The target is the anti-sigma factor antagonist of a Spirochaetota bacterium.

Target sequence: MKITRKSIDGLVIIKVEGSLVTEHIKQFEKEIYTALEKKNNIIIDFSELSFICSAGLSLLIASHKKAEPKKLKIVITGCSEDIIKLFKLTELDQHLQIKNTIEEARLYISSQ

Starting minibinder sequence: PSPAELERRRQLALRWAGRVRRRGEALRAEGDEAAARALLELASEVLNDPELFMAMGSLPASSGVPDPDAQ

Co-folded model of the target and the binder:
Amino acid sequence: MKITRKSIDGLVIIKVEGSLVTEHIKQFEKEIYTALEKKNNIIIDFSELSFICSAGLSLLIASHKKAEPKKLKIVITGCSEDIIKLFKLTELDQHLQIKNTIEEARLYISSQ
Amino acid sequence: PSPAELERRRQLALRWAGRVRRRGEALRAEGDEAAARALLELASEVLNDPELFMAMGSLPASSGVPDPDAQ
Repeated sequence: MKITRKSIDGLVIIKVEGSLVTEHIKQFEKEIYTALEKKNNIIIDFSELSFICSAGLSLLIASHKKAEPKKLKIVITGCSEDIIKLFKLTELDQHLQIKNTIEEARLYISSQ
Repeated sequence: PSPAELERRRQLALRWAGRVRRRGEALRAEGDEAAARALLELASEVLNDPELFMAMGSLPASSGVPDPDAQ
């Protein structure tokens, strides 16, 4: 599993590659929470993500809670069909902002 | 939020967790163990700490729709 980060004008792109399992959650949390603390909107790029565990789903929920009072946006992009099914089965697609591409996520963030 | 609104959100979280658990059980019956585990573990986390899902910011009564679960 690999996590990389890019920072652009009040926006941070966090890319997660491989399988996001319990042992990786602390690293992912650190990237998200550091970006929120610095008042950055976040795009999470899951285009090379193959699996996400329950703790990863819980972190996305907690991150949404943390972003909301700060008026910051978290947008998830690039999800595979399997990850989309998981979001739908957990109903997280009704609460999280999910876009197909980074460009669509950037447009959503700028228009809101 | 008011105590009544907090209880409404808590009950929504518990109902949500029940739905996710049932879907996880169905996935396990179909042999999709990885997805089943993710759903069942997430549902268990929320049943033990419903404040996790309460943080998602469900549609409030201010959307113009009366809350059927108003305490």

All structures and outcomes described here are computational predictions rather than measurements.

## Trial 1: W16H, A34W, L42F

Together, W16H, A34W and L42F greatly impair predicted binding. Binder His16 keeps the tryptophan's hydrogen bond to the backbone of target Thr90 but no longer packs against that residue. Binder Phe42 trades target Ser58 for Ile61 and Leu92, while Trp34 settles against target Phe51. The new hydrophobic contacts apparently do not compensate for what is disturbed.

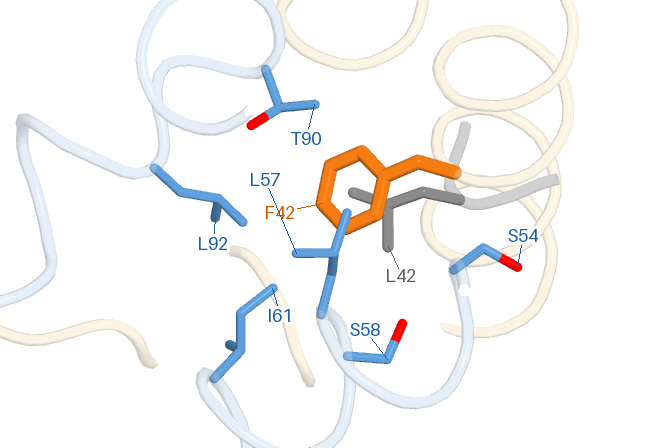
L42F, with the old side chain gray, the new one orange, and target Leu57, Ser58, Ile61, Thr90 and Leu92 blue. The close-ups each come from a single predicted structure, whose polar contacts are dashed; a bond that most other predictions lack is treated as absent in the text.

## Trial 2: E41Y, E45A

Carrying E41Y and E45A, the binder is expected to attach far less firmly. Its Glu41 and Glu45 originally hydrogen-bond to target Ser54 and Ser58, respectively. The variant cannot be placed reliably, suggesting that one or both bonds help position the second helix.

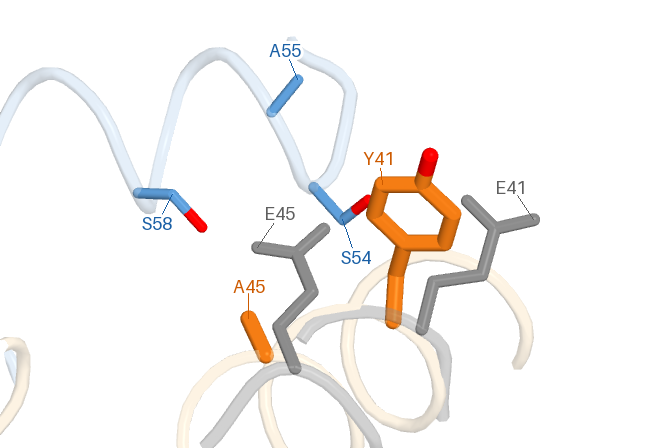
E41Y and E45A, overlaid on the earlier pose beside target Ser54, Ala55 and Ser58.

## Trial 3: L39R, L52N, A55S

With L39R, L52N and A55S on the binder, predicted binding falls sharply, and no dependable pose emerges. In the current lead, Leu39 rests against target Leu89 and Thr90, Leu52 grazes target Ser58, Ile61 and Ala62, and Ala55 meets target Lys65. Making all three polar probably undermines this packing.

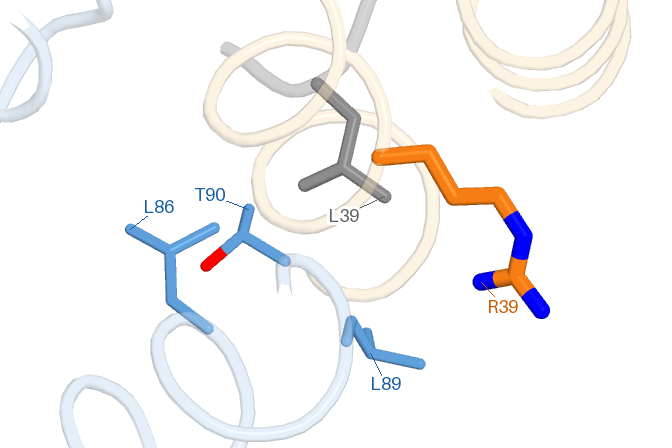
L39R, overlaid on the earlier pose beside target Leu86, Leu89 and Thr90.

## Trial 4: E45K, M56L

The binder with E45K and M56L is a much weaker predicted hit than the current lead. Its Lys45 touches target Ala55 but loses the hydrogen bond to target Ser58, perhaps because lysine cannot act as an acceptor. The shorter Leu56 retains target Ile61 and His95 but gives up His64.

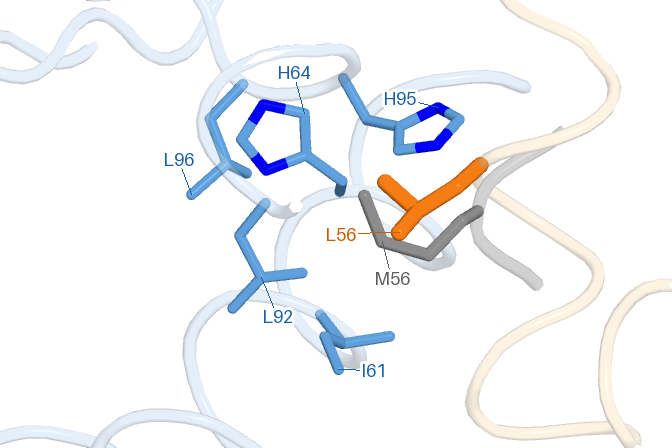
M56L among target Ile61, His64, Leu92, His95 and Leu96.

## Trial 5: L42N, E45D

According to the model, L42N and E45D likely diminish binding severely, leaving the pose uncertain. Binder Leu42 normally lies against target Leu57, Ser58 and Thr90. Asparagine may be too polar for that site, and Asp45 too short to preserve the bond to target Ser58.

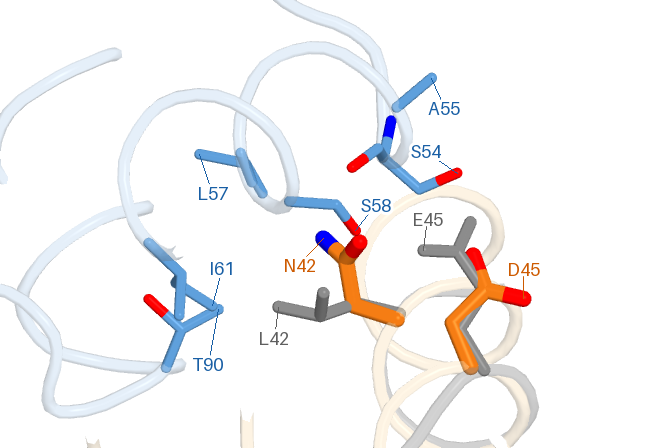
L42N and E45D, overlaid on the earlier pose near target Ser54, Leu57, Ser58 and Thr90.

## Trial 6: L27I, L42M, A55R

The predicted affinity of the L27I, L42M and A55R variant comes out behind the current lead. The binder adopts a different pose, with Met42 against target Cys53, Ser54, Leu57 and Leu86, having left Ser58 and Thr90. Binder Ile27 still meets target Leu89, but Arg55 loses the alanine's contact with target Lys65.

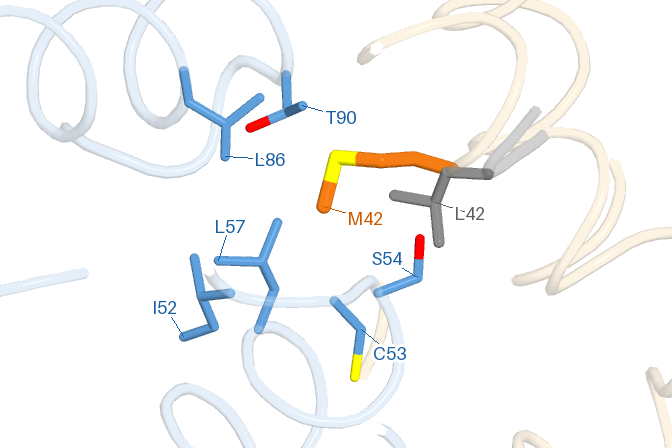
L42M near target Cys53, Ser54, Leu57 and Leu86, with the old binder overlaid on the new pose.

## Trial 7: L42W, A55W

The pairing of L42W and A55W substantially impairs modelled binding. Binder Trp42 exchanges target Ser58 for Leu92, and Trp55 adds target Ile61 to its contact with Lys65. The pose shifts, separating binder Glu41 from target Ser54 and binder Met56 from target Ile61. The large rings plausibly crowd out their neighbours.

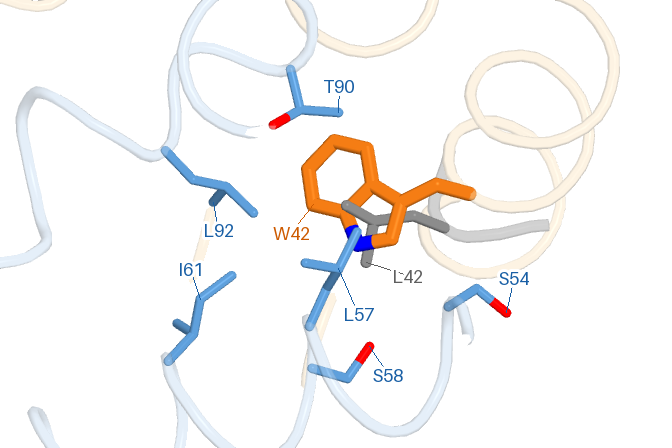
L42W beside target Leu57, Ser58, Thr90 and Leu92.

## Trial 8: R9M, E45Q, G57A

Carrying R9M, E45Q and G57A, the binder is predicted to attach more firmly, and all three edits enter the current lead. Its Gln45 keeps the hydrogen bond to target Ser58 and adds both a bond and packing with target Ser54. An amide with glutamate's reach, able to donate as well as accept, may suit these serines better than alanine, lysine or aspartate.

Elsewhere, binder Ser58 gains a hydrogen bond to target Lys65, while Met56 loses target His95. Binder positions 9 and 57 make no stable contact before or after, so Gln45 is the most visible explanation, although it is not tested alone.

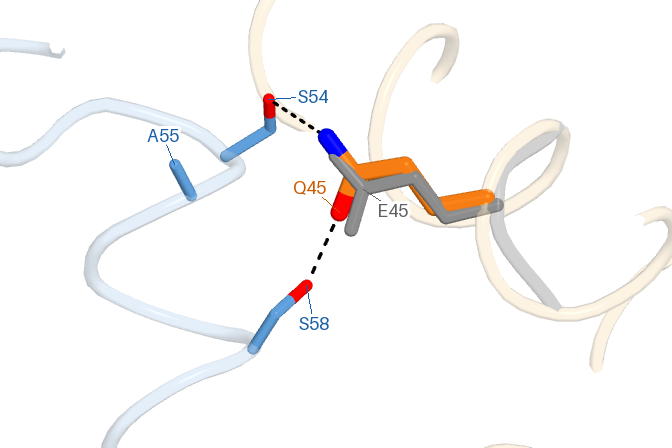
E45Q beside target Ser54, Ala55 and Ser58.

## Trial 9: R23Y, S63N

With R23Y and S63N, predicted binding drops far below the current lead. Binder Tyr23 still packs against target Leu89 but lacks the arginine's hydrogen bond to that backbone and its salt bridge to target Glu91. Binder Asn63 loses only a glancing contact with target Gln94. As the pose shifts, binder Arg15 pairs with Glu91 and Trp16 moves its hydrogen bond from target Thr90 to Leu89, apparently an inadequate substitute.

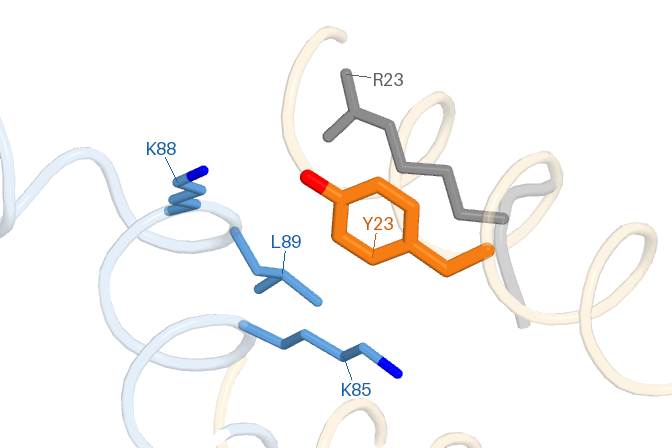
R23Y near target Lys85, Lys88 and Leu89, with the old binder overlaid on the new pose.

## Trial 10: E41L, M56T

The binder with E41L and M56T is a far weaker computed hit, without a trustworthy pose. Leucine cannot reproduce the hydrogen bond from binder Glu41 to target Ser54, and threonine is probably too short to replace Met56 against target Ile61 and Leu92.

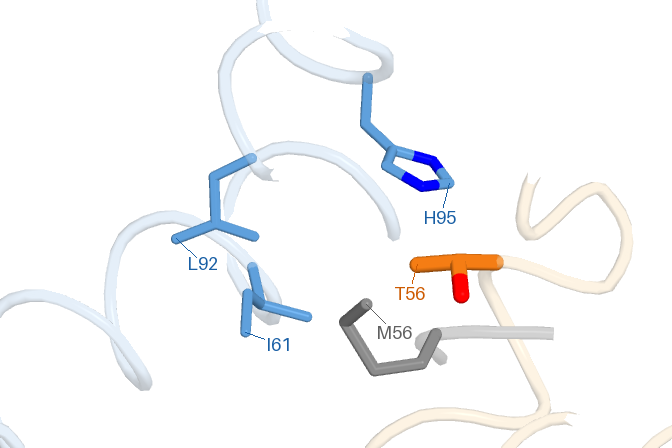
M56T, overlaid on the earlier pose beside target Ile61, Leu92 and His95.

## Trial 11: R19W, E41A

The model indicates that R19W and E41A likely diminish binding greatly, and it finds no convincing placement. The edits remove the binder groups that form a salt bridge with target Glu91 and a hydrogen bond with target Ser54. Either loss could be responsible.

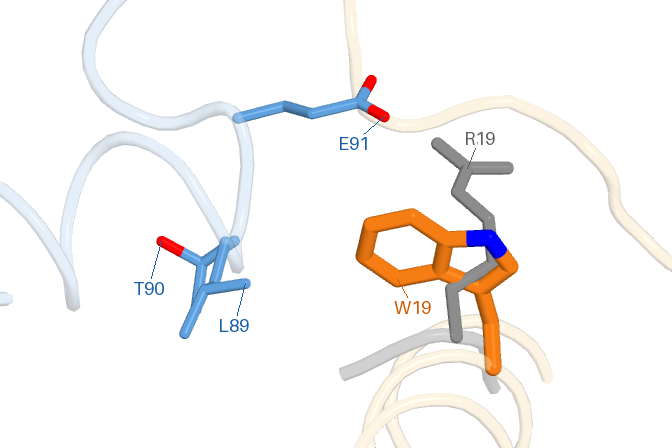
R19W near target Leu89, Thr90 and Glu91.

## Trial 12: V20K, A34P, E41K

In predicted affinity, the V20K, A34P and E41K variant trails the current lead by a wide margin. Its pose is unresolved. Lysines replace the binder's valine against target Thr90 and its hydrogen-bond acceptor for target Ser54. Binder Ala34 only brushes target Phe51, but proline there could disturb the second helix.

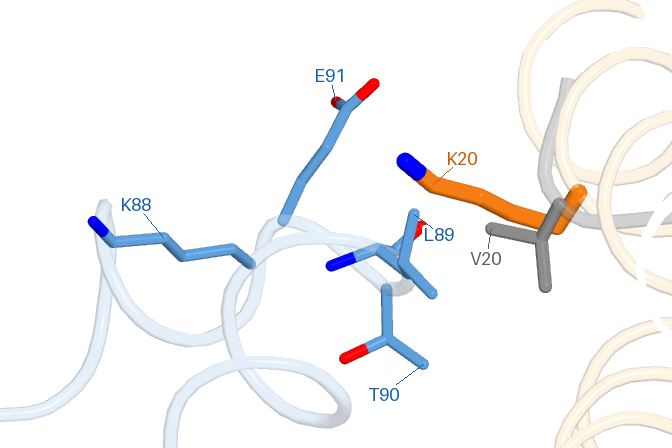
V20K, overlaid on the earlier pose near target Lys88, Leu89, Thr90 and Glu91.

## Trial 13: R19P, E41I

Combining R19P and E41I severely impairs predicted binding, with no reliable complex. Proline removes the binder's charge opposite target Glu91 and may distort the first helix, while the isoleucine side chain cannot hydrogen-bond to target Ser54.

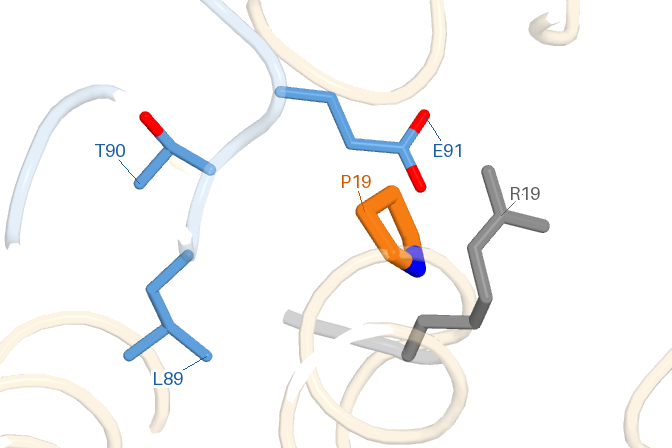
R19P near target Leu89, Thr90 and Glu91.

## Trial 14: R19K, S58N

Carrying R19K and S58N, the binder is expected to hold much less firmly. Its Lys19 preserves the salt bridge to target Glu91, but Trp16 and Arg23 stop packing against that glutamate. Binder Asn58 loses the serine's bond to target Lys65. Other contacts appear, including a hydrogen bond from binder Asp49 to target Ser58, so the size of the decline is only partly explained.

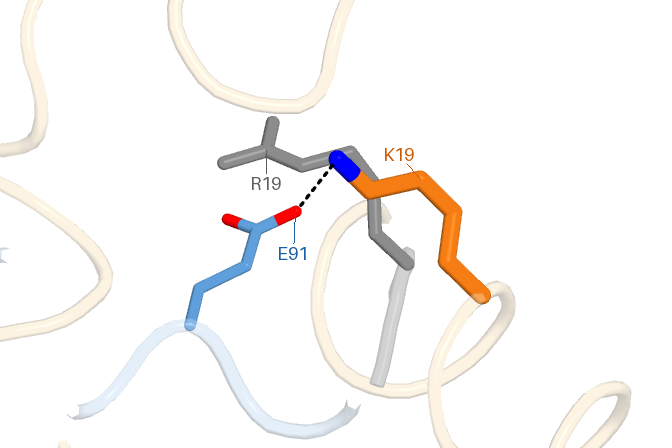
R19K beside target Glu91.

## Trial 15: A57G, P60Q

With A57G and P60Q on the binder, predicted binding rises, and this variant becomes the current lead. Binder Gln60 hydrogen-bonds to target His95, which proline scarcely reaches, and Leu59 gains packing against target Lys65. Removing proline may also let the third helix settle more favourably. Binder position 57 returns to glycine, still without a stable contact, and its contribution cannot be separated. The gain comes despite binder Leu27 losing target Leu89 and Met56 losing target Leu92.

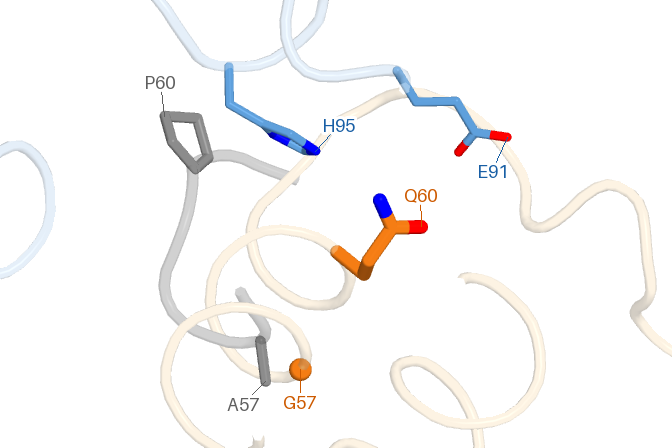
P60Q and A57G with target Glu91 and His95, the old binder overlaid on the new pose.

## Trial 16: A35F, A38P, L59A

The binder with A35F, A38P and L59A is a weaker predicted hit than the current lead. Its Phe35 gains packing against target Asp82, Lys85, Leu86 and Leu89, and Pro38 meets Leu86 more fully than alanine does. However, binder Ala59 gives up the leucine's packing with target His64, Lys65 and His95, along with a backbone hydrogen bond to His95. The pose shifts, and binder Gln45 leaves target Ser54. These losses seem to outweigh the additions.

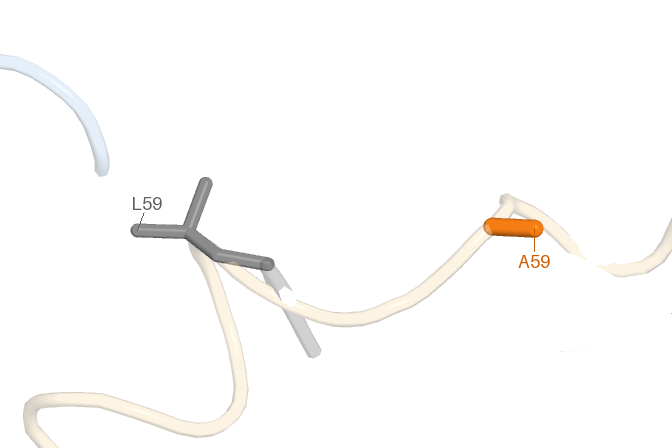
L59A, with the old binder overlaid on the new pose and no target residue near enough to draw.

## Trial 17: A34K, A35F

By the model's account, A34K and A35F likely have little effect on binding, and neither is retained. Where the alanines make no steady contact, binder Lys34 forms a salt bridge with target Asp82, and Phe35 covers target Asp82, Lys85, Leu86 and Leu89. Binder Leu59 loses target Lys65, which may offset any benefit.

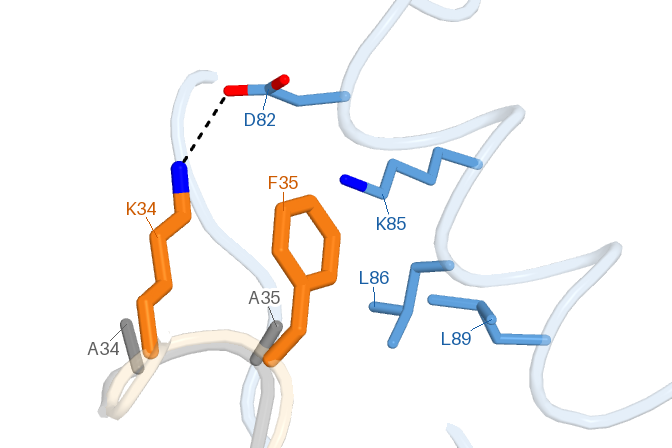
A35F and A34K beside target Asp82, Lys85, Leu86 and Leu89.

## The resulting design

The best design is that of trial 15, which differs from the start by R9M, E45Q and P60Q. It is predicted to bind far better than the starting design, and its interface is modelled with confidence.

Final sequence: PSPAELERMRQLALRWAGRVRRRGEALRAEGDEAAARALLELASQVLNDPELFMAMGSLQASSGVPDPDAQ

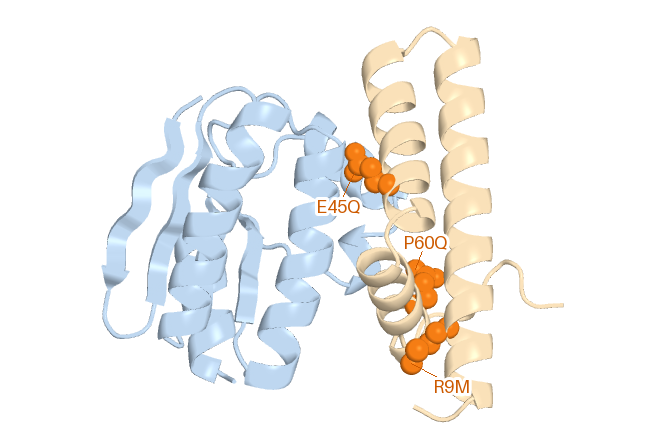
The final complex, with the target pale blue, the binder pale orange and side chains that differ from the start as orange spheres.

## What the target wants from a binder

Because every trial combines edits, individual preferences remain inferences. On the binder's first helix, the predictions favor Trp16 and Arg23 as donors to the target backbone at Thr90 and Leu89, with Arg19 and Arg23 pairing with target Glu91. Nonpolar binder Val20 and Leu39 complete the packing around target Thr90.

On the second helix, they favor leucine at position 42 against target Leu57, flanked by Glu41 and Gln45 as partners for target Ser54 and Ser58. On the third, they favor Leu52, a small Ala55, Met56 and Leu59 along the target surface formed by Ile61, His64, Lys65 and His95. Binder Ser58 and Gln60 add hydrogen bonds to target Lys65 and His95, respectively.

The predictions disfavor replacing binder Glu41, since every variant that does so lacks a reliable pose. Variants with aromatic, polar or methionine side chains at binder position 42 also fare worse, as do those lacking Arg19 or Arg23. Extra contacts from binder positions 34 and 35 bring no net predicted gain in the combinations tried.